Client: The target is a restriction endonuclease from Alphaproteobacteria, possibly just one domain: MIDIQNIDGNPDLLAHSRLLFAMQRTFQHIGEHDGIGLTKSKAFNRKFTHWAAEHYDWPEYELSKLLRINKVLNEEDVPPVMVIHDLMVLAKLGRPYKGTFRMTVKAKALTNNPGKLFAELAQIFLFQYDHGQMSRFGDVAPGNWDVFLNVINVEAESGVAESDLVKTFYGVEDTVGTFDREYHWYKSSLFITVLRPLCWIGFLEETREGDDLLAPRLYTKTPLWRACLHLDTDDMLQAIKLI

The starting minibinder is: MSEEGERFLRYLDAFAARFDRYSDDDDVELDEEDRAEIERMVRILARDEELRRKSLSRIYIIKGEFAYSGRGWRRLNRFFDELFPRLIEELARR

Consultant: All structures and binding changes here are computed predictions, not measurements.

Client: Does p.Arg53Leu + p.Ser57Asp leave binding unchanged?

Consultant: No, predicted binding drops sharply, with no reliable pose. Both residues, on the binder's third helix, originally engage target Glu155: Arg53 by a salt bridge, Ser57 by a hydrogen bond. Leucine cannot pair with that charge and aspartate may repel it. We keep the starting design.

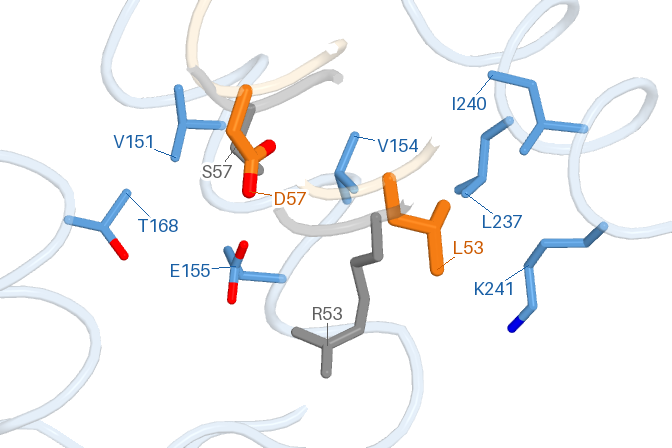
p.Arg53Leu + p.Ser57Asp near target Val154 and Glu155, with old side chains gray, new ones orange and target residues blue. These views use one predicted model apiece and draw its polar contacts as dashes; only those that persist from model to model count as bonds in the text.

Client: Is binding lost with p.Lys54Gln + p.Ala92Thr?

Consultant: Yes, predicted binding declines. Binder Lys54 forms a salt bridge with target Glu155, and Ala92 grazes target Ile243; neither replacement holds a contact. Binder Glu6 also loses its salt bridge to target Lys167, though Leu56 gains packing on target Thr233. The lost charge pairs probably matter.

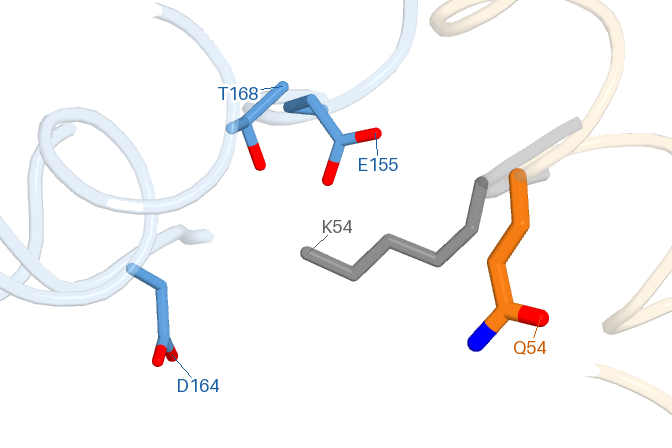
p.Lys54Gln with target Glu155, Asp164 and Thr168.

Client: What do you predict for target engagement with p.Phe84Tyr + p.Ile88Leu?

Consultant: Probably weaker engagement, with no trustworthy pose. On the binder's fourth helix, Phe84 rests against target Met236, and Ile88 against target Ala239 and Ile243. An added hydroxyl or different branching may fit this nonpolar surface poorly.

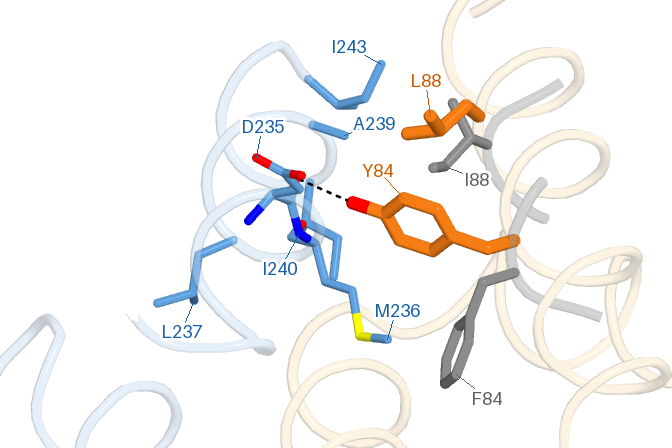
p.Phe84Tyr + p.Ile88Leu with target Met236, Ala239 and Ile243.

Client: What happens to affinity when p.Ser57Arg is introduced?

Consultant: Predicted affinity falls steeply, and the pose becomes uncertain. Arginine might seem a natural partner for target Glu155, but it replaces a small serine that already hydrogen-bonds there. Since aspartate also features in a poor variant, I infer that this site prefers something small and uncharged.

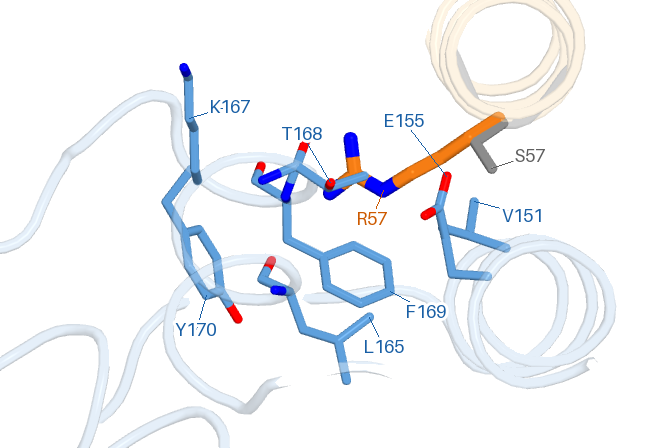
p.Ser57Arg laid onto the earlier pose, with target Val151, Glu155 and Thr168.

Client: Does p.Arg58Ala + p.Ala92Gly leave binding unchanged?

Consultant: No, modelled binding goes far down, without a dependable pose. Binder Arg58 only brushes target Thr168, as Ala92 does target Ile243, so the contacts don't explain it.

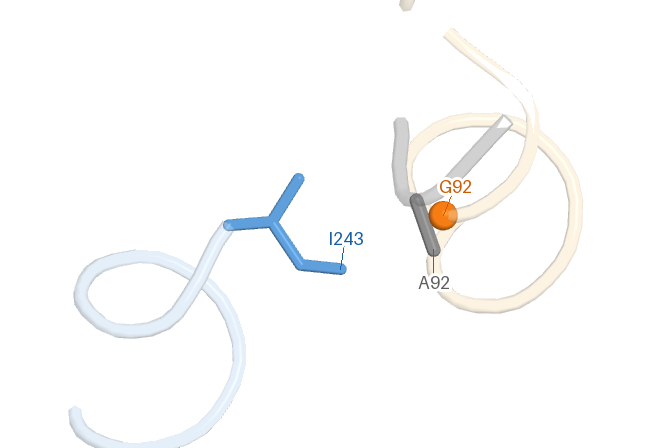
p.Ala92Gly with target Ile243.

Client: Is binding lost with p.Leu56Met + p.Phe84Leu?

Consultant: Yes, it is expected to decline, and no clear pose emerges. Binder Leu56 and Phe84 both press on target Met236, with Leu56 also reaching target Val154. The replacements remain hydrophobic, which suggests that shape matters too.

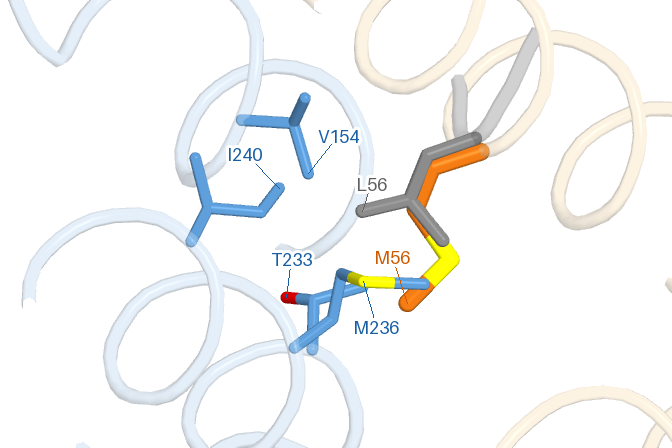
p.Leu56Met with target Val154 and Met236.

Client: Predict the consequence of p.Leu56Arg + p.Gly64Pro for engagement.

Consultant: Probably much weaker engagement, with the pose unresolved. Arginine puts a charge where leucine meets nonpolar target Val154 and Met236. Binder Gly64 hardly reaches target Val147, but proline there could distort the third helix. Either could be responsible.

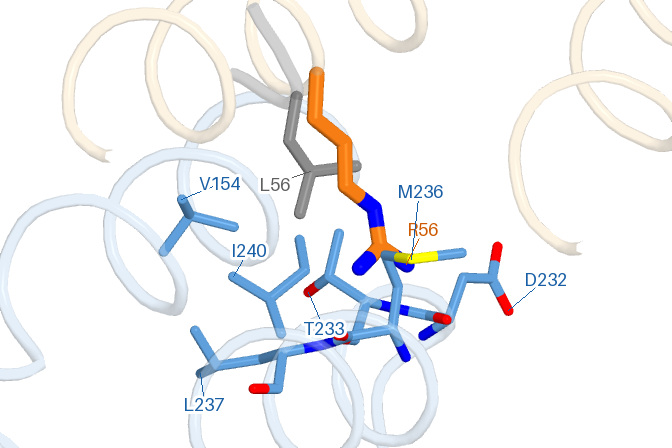
p.Leu56Arg laid onto the earlier pose, with target Val154, Met236 and Ile240.

Client: What happens to affinity with p.Glu49Arg?

Consultant: Predicted affinity rises greatly. Glu49, on the binder's third helix, makes no lasting contact, whereas arginine lies against Leu242 in a target loop. Binder Arg52 gains a hydrogen bond to the backbone of target Ile240, and binder Leu91 packs against target Lys241 and forms a backbone hydrogen bond with it. The longer side chain seems to help secure this end of the target. This becomes the working design.

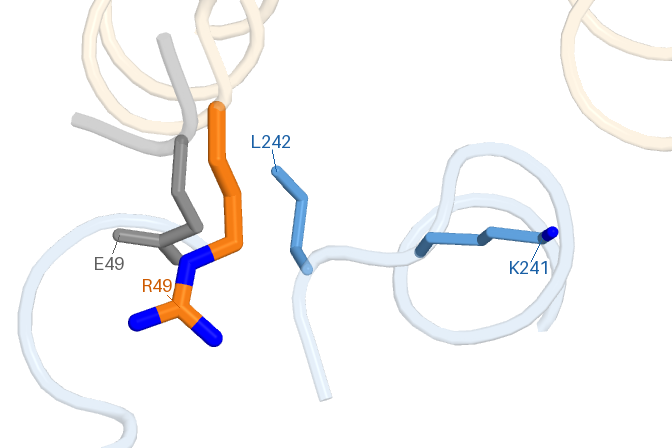
p.Glu49Arg with target Lys241 and Leu242.

Client: Does p.Glu39Asp + p.Tyr60Val leave binding unchanged?

Consultant: No, predicted binding goes up. Binder Tyr60 lies against target Asn150, Asp232 and Thr233; valine keeps Asn150 and trades the others for Val147 and Val151. Binder Arg53 stops packing on target Val154, and position 39 holds no contact either way. A compact nonpolar group plausibly suits those target valines, though its effect isn't isolated. Both mutations join the working design.

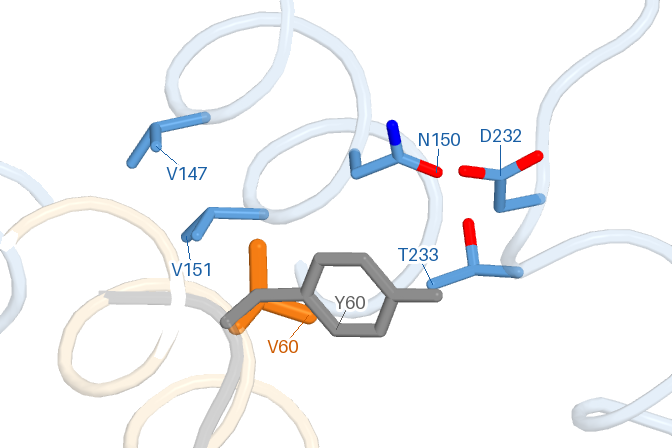
p.Tyr60Val with target Val147, Asn150, Val151, Asp232 and Thr233.

Client: Is binding lost with p.Arg35Tyr + p.Trp73Leu?

Consultant: Yes, predicted binding declines sharply, and the binder sits differently. These positions, on its second and fourth helices, make no steady target contact before or after, so the contacts leave the loss unexplained.

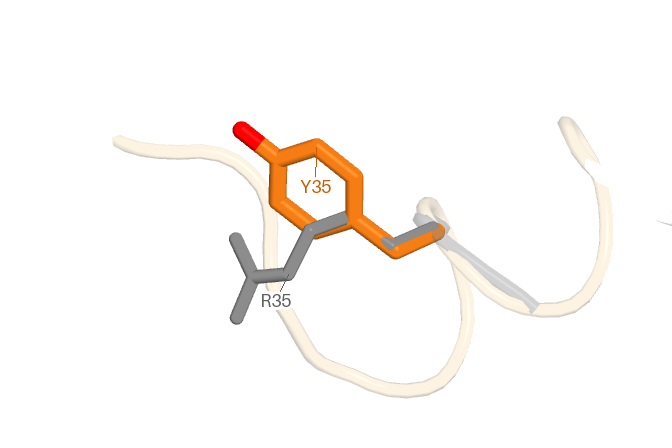
p.Arg35Tyr, with the old binder laid onto the new pose and no target residue close enough to draw.

Client: What would p.Asp81Pro + p.Ala92Glu do to engagement?

Consultant: Probably weaken it greatly. Neither position on the binder's fourth helix holds a target contact, old or new, yet binder Val60 loses target Val147 and binder Ile61 loses target Phe169. That suggests an indirect disturbance.

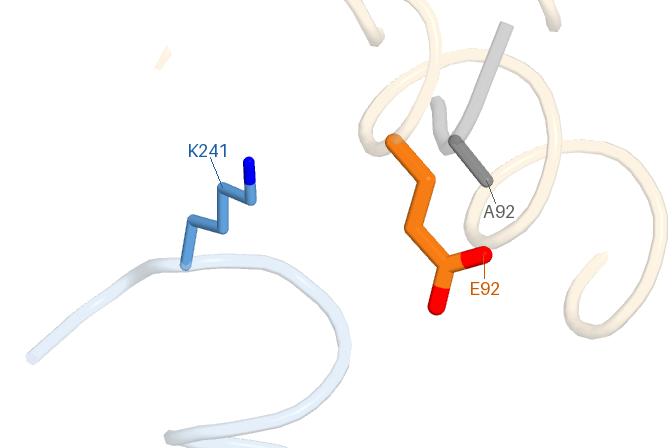
p.Ala92Glu with target Lys241.

Client: What happens to affinity with p.Asp81Pro alone?

Consultant: Predicted affinity falls steeply. Unlike the aspartate, proline touches target Lys167, but in a different pose. It lacks the backbone hydrogen that a helix needs, so it may bend the fourth helix. This mutation could account for the previous trial's loss too.

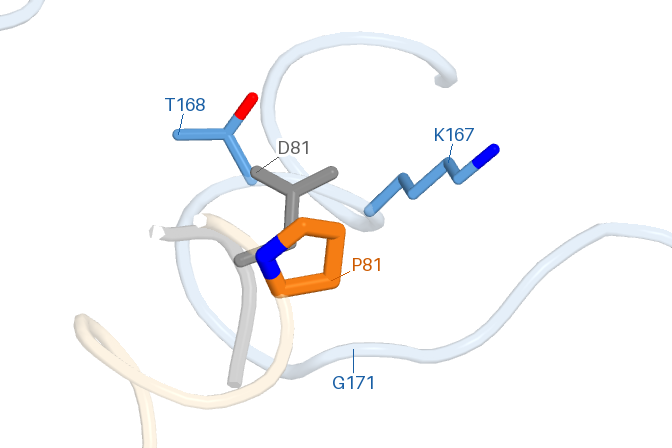
p.Asp81Pro, with the old binder laid onto the new pose, near target Lys167, Thr168 and Gly171.

Client: Does p.Arg52Leu + p.Ile61Arg leave binding unchanged?

Consultant: No, computed binding drops heavily, leaving no credible pose. Leucine's side chain cannot supply Arg52's hydrogen bond to the backbone of target Ile240. Arginine brings charge where Ile61 nestles against target Val151, Thr168 and Phe169. Both may contribute.

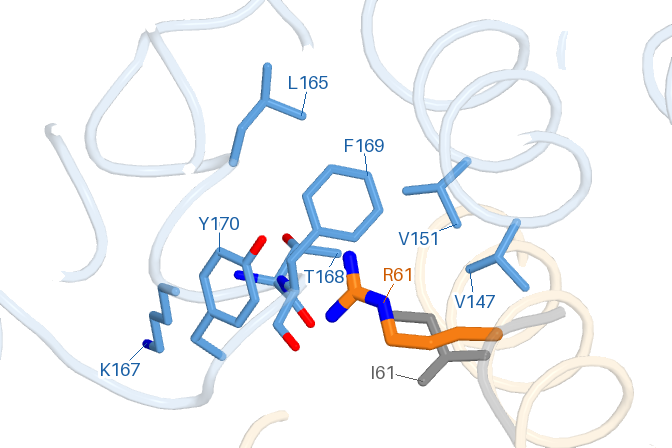
p.Ile61Arg laid onto the earlier pose, with target Val151, Thr168 and Phe169.

Client: Is binding lost with p.Ala92Glu alone?

Consultant: No, it's predicted to be roughly preserved. Neither side chain holds a target contact, although binder Leu91 loses its backbone hydrogen bond to target Lys241. That further implicates proline in the earlier pair. With no gain, the working design keeps Ala92.

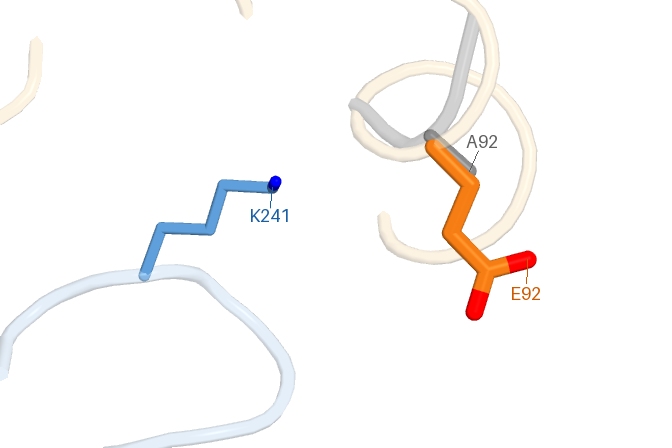
p.Ala92Glu beside target Lys241.

Client: Predict the consequence of p.Arg7Ala for engagement.

Consultant: Probably little change. Neither arginine nor alanine at this spot on the binder's first helix makes a lasting target contact, so the working design stays as it is.

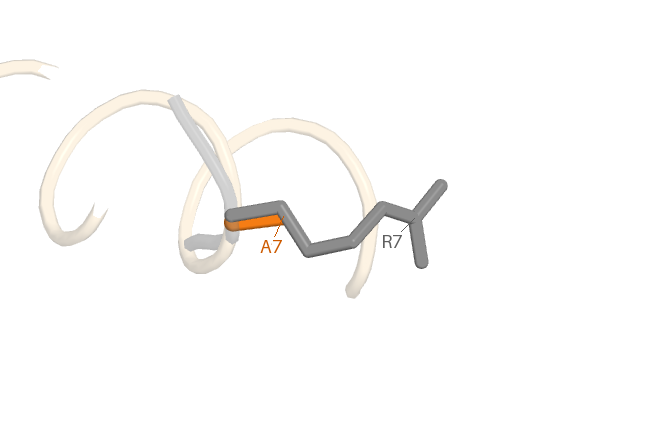
p.Arg7Ala, with no target residue close enough to draw.

Client: Which design is best overall?

Consultant: The one carrying p.Glu39Asp + p.Glu49Arg + p.Tyr60Val, with a confidently modelled interface and far better predicted binding than the start: MSEEGERFLRYLDAFAARFDRYSDDDDVELDEEDRAEIDRMVRILARDRELRRKSLSRIVIIKGEFAYSGRGWRRLNRFFDELFPRLIEELARR

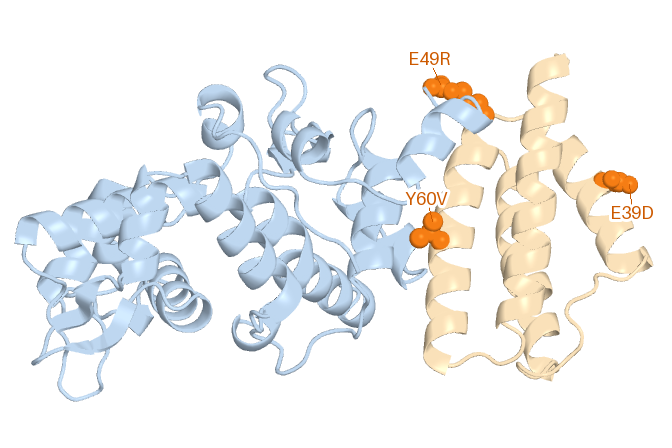
The whole final complex, with the target pale blue, the binder pale orange and side chains that differ from the start as orange spheres.

Client: What does this target want from a binder?

Consultant: The predictions favor hydrophobic packing from the binder's third and fourth helices. Compact Val60 and Ile61 cover the target's helical patch around Val147, Val151 and Phe169. Binder Leu56, Phe84, Leu87, Ile88 and Leu91 together cover target Val154, Met236, Ala239 and Ile240.

They also favor matched polar partners. Binder Arg53, Lys54 and small Ser57 surround target Glu155, and binder Glu6 pairs with target Lys167. Long hydrogen-bond donors suit the target's tail, where binder Arg49 and Arg52 reach the backbones of Leu242 and Ile240, respectively.

They argue against charge at binder position 57 and proline at 81. Less certainly, since those mutations come in pairs, avoid removing the positive charges near target Glu155, putting charge at binder positions 56 or 61, or reshaping the side chains around target Met236.